# Mutating a minibinder against a phage head morphogenesis domain-containing protein

The target is a phage head morphogenesis domain-containing protein from Lysinibacillus.

Target sequence: MEEQASKTAWLTKVWMSSLDTRVRKSHRKLDGQKADKDGYFHYGKWKSKAPRLWDVASMDIQCRCHTIYMVNGKLPEYRRGIDYMDDTYQKKLAARIDAYMSDLGLTYKQAFNKAYKEVKPPSVTIPFISYEEWRNQFSGKG

Starting binder: QRSEREIERELEDLFEDFMREWEAEDDDDDDEDDDEAMIIAFMAFLEKNRERYPEVYELIMRMFA

The predicted pose of the binder on its target:
Amino acid sequence: MEEQASKTAWLTKVWMSSLDTRVRKSHRKLDGQKADKDGYFHYGKWKSKAPRLWDVASMDIQCRCHTIYMVNGKLPEYRRGIDYMDDTYQKKLAARIDAYMSDLGLTYKQAFNKAYKEVKPPSVTIPFISYEEWRNQFSGKG
Amino acid sequence: QRSEREIERELEDLFEDFMREWEAEDDDDDDEDDDEAMIIAFMAFLEKNRERYPEVYELIMRMFA
Repeated sequence: MEEQASKTAWLTKVWMSSLDTRVRKSHRKLDGQKADKDGYFHYGKWKSKAPRLWDVASMDIQCRCHTIYMVNGKLPEYRRGIDYMDDTYQKKLAARIDAYMSDLGLTYKQAFNKAYKEVKPPSVTIPFISYEEWRNQFSGKG
Repeated sequence: QRSEREIERELEDLFEDFMREWEAEDDDDDDEDDDEAMIIAFMAFLEKNRERYPEVYELIMRMFA
């Protein structure tokens, strides 16, 4: 109340990568970057005010990243991430892989790559962690 | 009751079987930036073999709990 009346709300634009395994490496590193005072994100010599506005094909094509705003320096307590460890998802994925190996004669890797694009994993709400932290849990560092 | 070392050996055997299947792929497949996809593929491989290696399955699931 009194404290809020004495402070102007400050909005800081922050890069948010999708928490999925297909985000390109450059954008994984952008996760959590605060825009500068002119509203730009930076990657090497390139800058952009938003996802898909780099004017560099390797940065823009099929980008699924987004922005959020910090209010007075605070991030949200939660974000959405894809749950690849969901039991139902894993069972569906395994079954689809088996079907492709059996019915189409595909190798395991070929069948996985096809099934992985088709079987949709669920999203879940998780405590706010960086993309890198989310990936590290995934690689068994947990 | 099986020892943790025995279960870890079975995990290694299962992973070697997976890698044999995974690396048998011809080079015409583009595997750009797929380390996490490989982990997901291993988890599906583990699900396929759950009945054969139930303690390995349980060990891995505890790591992700």

All structures and binding effects here are computed predictions, not measurements.

## 1. E32Y/A41G

Problem: Does E32Y/A41G make the starting binder, our first parent, stickier to the target?

Solution: No, it is predicted to be about equally sticky, so the parent stays. In the binder's loop, Tyr32 gains a hydrogen bond to target Asn113, while Gly41 in helix 2 loses alanine's contact with target Phe112. These effects may cancel.

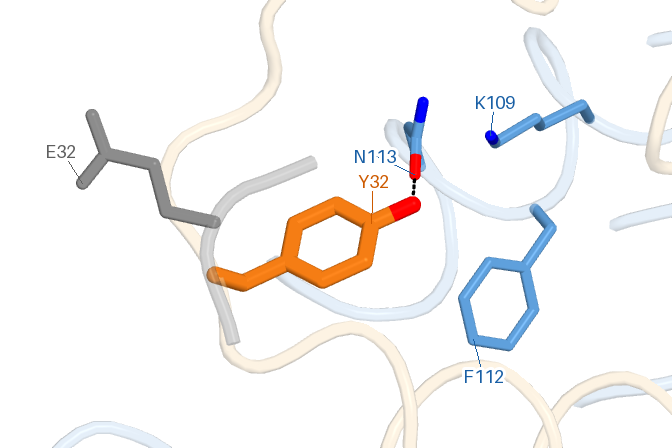
E32Y near target Lys109, Phe112 and Asn113 (blue), with the old side chain (gray) overlaid on the new (orange). Dashes in these pictures mark polar contacts in a single prediction; the text goes by what most predictions agree on, which may be fewer bonds.

## 2. D29E/D35E/I39M

Problem: What is D29E/D35E/I39M likely to do to binding?

Solution: Likely nothing, by prediction. Met39 rests against target Phe138, which isoleucine only grazes, but binder positions 29 and 35 remain acidic and peripheral.

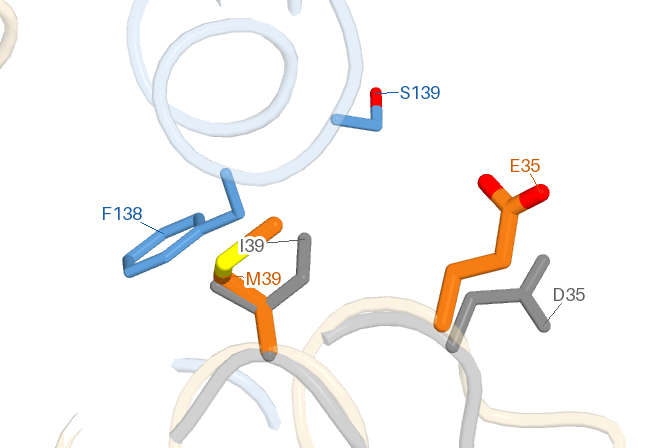
I39M and D35E with target Phe138 and Ser139.

## 3. E36H/I40L/A41V/A44W

Problem: True or false: relative to the parent, E36H/I40L/A41V/A44W would favor binding.

Solution: False; it is predicted to disfavor binding strongly. In the parent, Ala41 and Ala44 sit against target Phe112 and Leu93, respectively. Larger side chains may not fit, though the mutant cannot be placed reliably enough to tell.

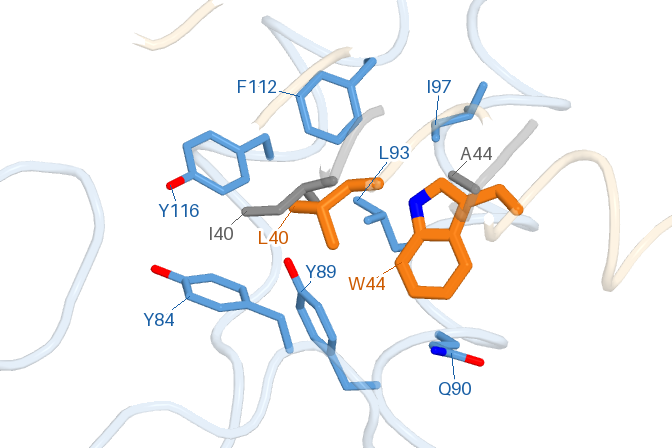
A44W and I40L with target Tyr84, Gln90, Leu93 and Phe112.

## 4. I40F/A41I

Problem: Estimate whether I40F/A41I improves, impairs or maintains binding.

Solution: It greatly impairs predicted binding. The parent's Ile40 nestles among target Tyr84, Phe112, Tyr116 and Phe138. Both mutations stay hydrophobic but add bulk, suggesting crowding, although the new pose is uncertain.

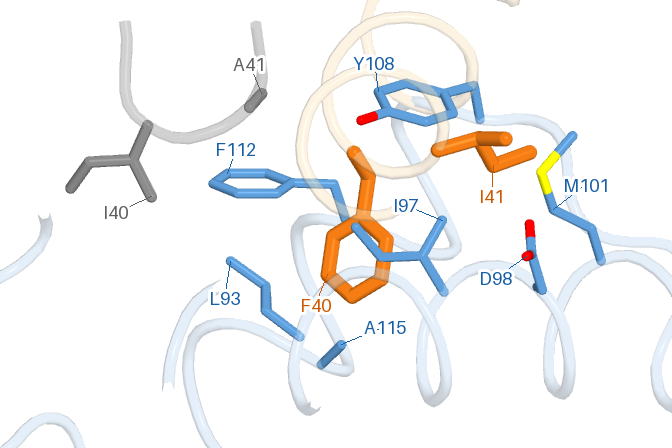
I40F/A41I overlaid on the parent's pose, with target Leu93, Tyr108 and Phe112.

## 5. F18W/E21R/E36R/E47D

Problem: Suppose you might order F18W/E21R/E36R/E47D. Should it bind better or worse than the parent?

Solution: Worse; predicted binding drops, and no dependable pose emerges. The parent's Phe18 and Glu21, in helix 1, touch target Tyr108, and its Glu36 forms a salt bridge with target Arg135. Arg36 could turn that attraction into repulsion.

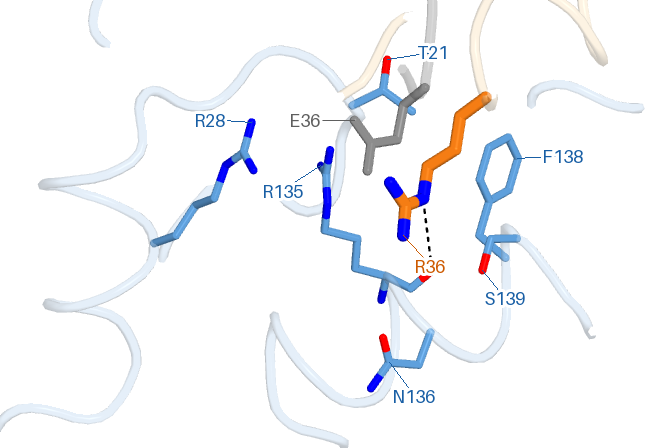
E36R with target Thr21, Arg28, Arg135 and Phe138.

## 6. W22Q/E36N/A44M

Problem: Determine whether W22Q/E36N/A44M retains, exceeds or falls short of the parent's binding.

Solution: It is predicted to fall far short. The parent's Trp22 lies against target Tyr108, Lys109 and Phe112, a surface glutamine probably cannot cover. Binder Met44 may also be too large, but the new contacts are unresolved.

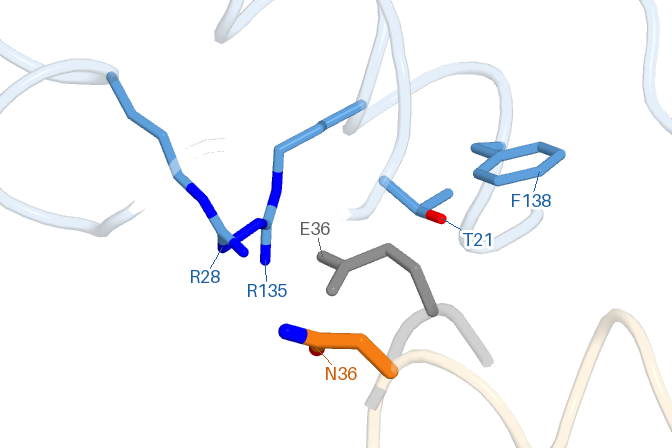
E36N overlaid on the parent's pose, with target Thr21, Arg135 and Phe138.

## 7. A37F/A44D/F64Y

Problem: Does A37F/A44D/F64Y make the binder stickier?

Solution: No, it is predicted to be far less sticky, and its placement is unclear. The parent's Ala37 touches target Phe112, and its Phe64, in helix 3, touches target Met85. Either contact could suffer, and Asp44 may bury a charge beside target Leu93.

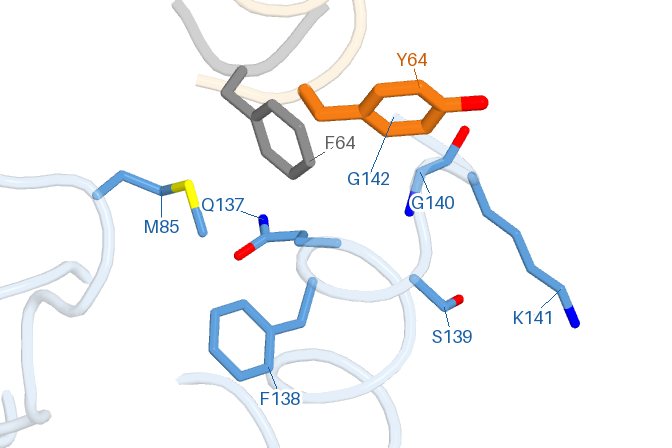
F64Y overlaid on the parent's pose, with target Met85, Gln137 and Phe138.

## 8. W22Y/I40Q/E47I

Problem: What is W22Y/I40Q/E47I likely to do to binding?

Solution: It is expected to diminish it sharply. Without a trustworthy pose, we can only infer that polar Gln40 suits the target's aromatic patch poorly. The smaller ring at binder position 22, or losing the acid near target Lys91, may also matter.

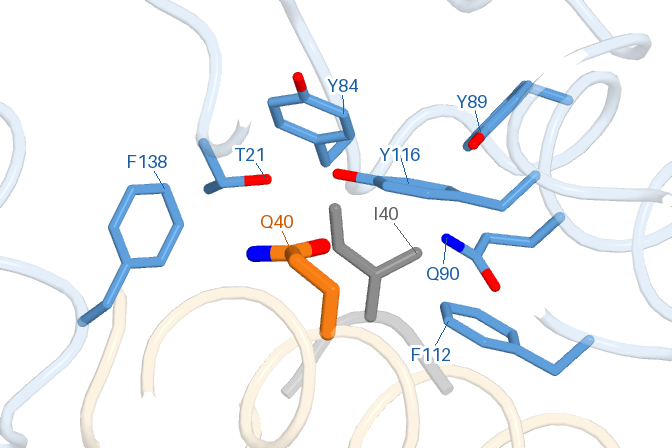
I40Q with target Tyr84, Phe112, Tyr116 and Phe138.

## 9. E21R/E25N/I40Y

Problem: True or false: E21R/E25N/I40Y would favor binding.

Solution: False; predicted binding is much weaker. The parent's Glu25 hydrogen-bonds to target Gln110, which shorter asparagine may not reach, and binder Tyr40 may overfill isoleucine's space. The pose is too doubtful to confirm either. The starting binder remains the parent.

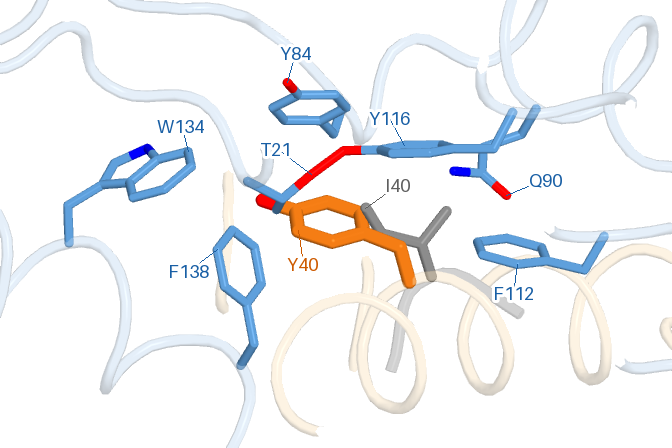
I40Y with target Tyr84, Phe112, Tyr116 and Phe138.

## 10. E36I/A37L

Problem: Estimate whether E36I/A37L improves, impairs or maintains binding.

Solution: It greatly improves predicted binding and becomes the parent. Ile36 gives up the salt bridge to target Arg135 but still touches that residue, Thr21 and Phe138, and adds Trp134. Leu37 keeps alanine's contact with target Phe112 and also reaches Thr21 and Tyr116. Meanwhile, binder Ile40 leaves target Tyr116 and Phe138. Together, these aliphatic side chains on helix 2 probably cover the aromatic patch better.

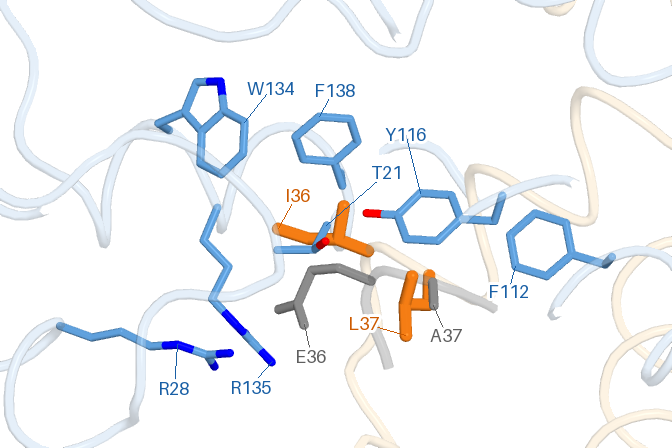
E36I/A37L with target Thr21, Phe112, Tyr116, Trp134 and Phe138.

## 11. F18M/E25N/D27Y/A41P

Problem: Before ordering F18M/E25N/D27Y/A41P, would you expect better or worse binding than the parent's?

Solution: Worse; computed binding drops, so the parent stays. Met18 only brushes target Tyr108, Asn25 loses a hydrogen bond to target Thr107, and Tyr27 forfeits aspartate's links to target Lys109 and Asn113. Binder Pro41 keeps alanine's contacts but may strain helix 2.

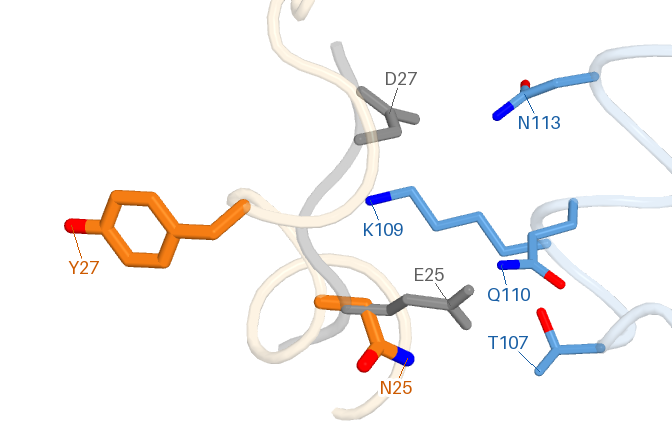
E25N and D27Y with target Thr107, Lys109 and Asn113.

## 12. I39M/E47R/M61R

Problem: Determine whether I39M/E47R/M61R retains, exceeds or falls short of the parent's binding.

Solution: It exceeds it in prediction and becomes the parent. Arg47 replaces a like-charge pairing with a salt bridge to target Asp87, despite nearby target Lys91. Arg61, in helix 3, gains a hydrogen bond to the backbone of target Met85, while Met39 keeps contact with target Phe138. Better charge matching plausibly helps, but no mutation is tested alone.

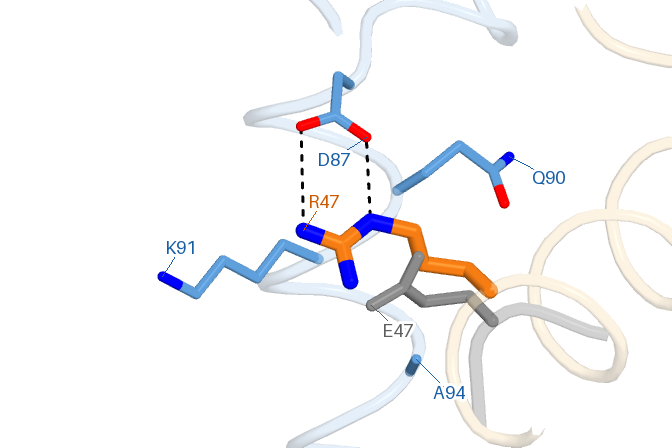
E47R with target Asp87, Gln90, Lys91 and Ala94.

## 13. W22Y/E25T/F45V/R47Y

Problem: Does W22Y/E25T/F45V/R47Y make the binder stickier?

Solution: No, it is modelled as far less sticky. Tyr22 loses contact with target Phe112, Thr25 the hydrogen bond to target Thr107, and Tyr47 the salt bridge to target Asp87. Val45 still meets target Tyr108, but with a smaller side chain. The losses probably add up.

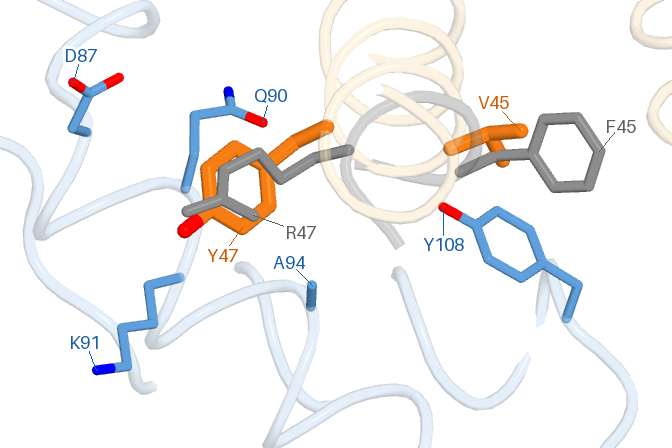
R47Y and F45V with target Asp87, Gln90, Lys91 and Tyr108.

## 14. E12R/E16R/M63R

Problem: What is E12R/E16R/M63R likely to do to binding?

Solution: Little change is predicted. Binder positions 12 and 16 make no lasting target contact with either charge, and position 63 only skims the target's C-terminal tail before and after.

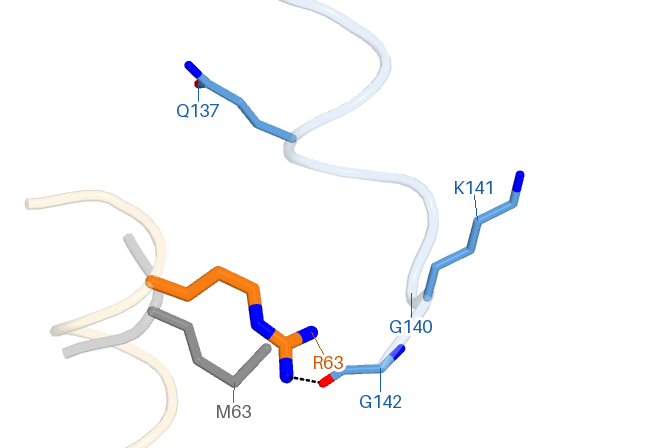
M63R with target Gln137, Gly140, Lys141 and Gly142.

## 15. D31P/E32Y/K48M

Problem: True or false: D31P/E32Y/K48M would favor binding.

Solution: False; predicted binding is about unchanged, and the parent stays. Met48 trades a salt bridge with target Asp98 for added contact with target Ala94, Ile97 and Tyr108. Tyr32 gains target Tyr116, while binder Pro31 makes no stable contact. Gains and losses may balance.

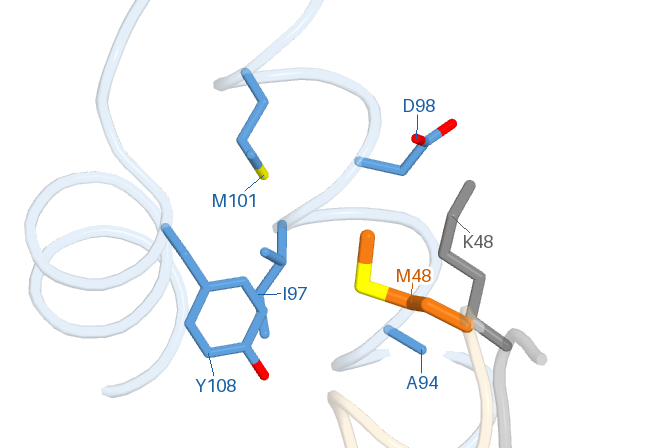
K48M with target Ala94, Ile97, Asp98 and Tyr108.

## 16. E12R/E32Y/D35E/M63R

Problem: Estimate whether E12R/E32Y/D35E/M63R improves, impairs or maintains binding.

Solution: It improves predicted binding and is kept. Tyr32 retains contact with target Arg22 and adds target Thr21, Tyr116 and a backbone hydrogen bond with Arg28. Glu35 preserves aspartate's salt bridge to target Arg135 and now lies against that residue. Binder Arg12 and Arg63 contact little or nothing. Tyr32 and Glu35 may cooperate, but each of the four mutations also appears in a neutral mutant, so none earns sole credit.

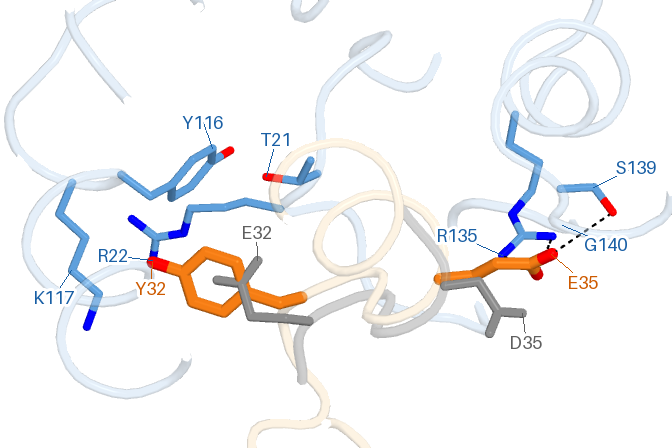
E32Y and D35E with target Thr21, Arg22, Tyr116 and Arg135.

## The best design

Mutant 16 is the best overall, with far better predicted binding than the start. It carries E36I/A37L, I39M/E47R/M61R and E12R/E32Y/D35E/M63R.

Final binder: QRSEREIERELRDLFEDFMREWEAEDDDDDDYDDEILMMIAFMAFLRKNRERYPEVYELIRRRFA

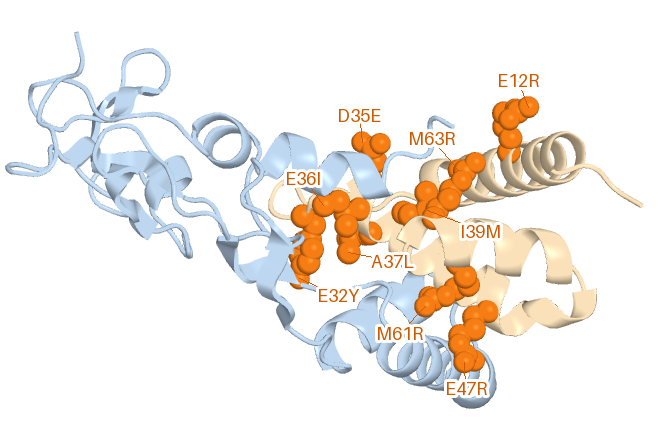
The final complex, with the target pale blue, the binder pale orange and mutated side chains as orange spheres.

## What this target wants

The predictions favor a hydrophobic face on binder helix 2: Ile36, Leu37 and Ile40 against the target's aromatic patch, with small alanines at 41 and 44. Around it, binder aromatics Phe18, Trp22 and Phe45 cover target Tyr108 and Phe112, while binder Phe64 meets target Met85.

At the rim, they favor complementary charges: binder Arg47 by target Asp87, acids at binder 25 and 27 by target Lys109, and acids at binder 33 and 35 by target Arg135. Binder Tyr32 and Arg61 add hydrogen bonds.

They disfavor mutants that put aromatic or polar residues at binder position 40, enlarge 41 or 44, shrink Trp22 or remove the acids at 25 and 27. These warnings are inferences, because every mutant combines several changes.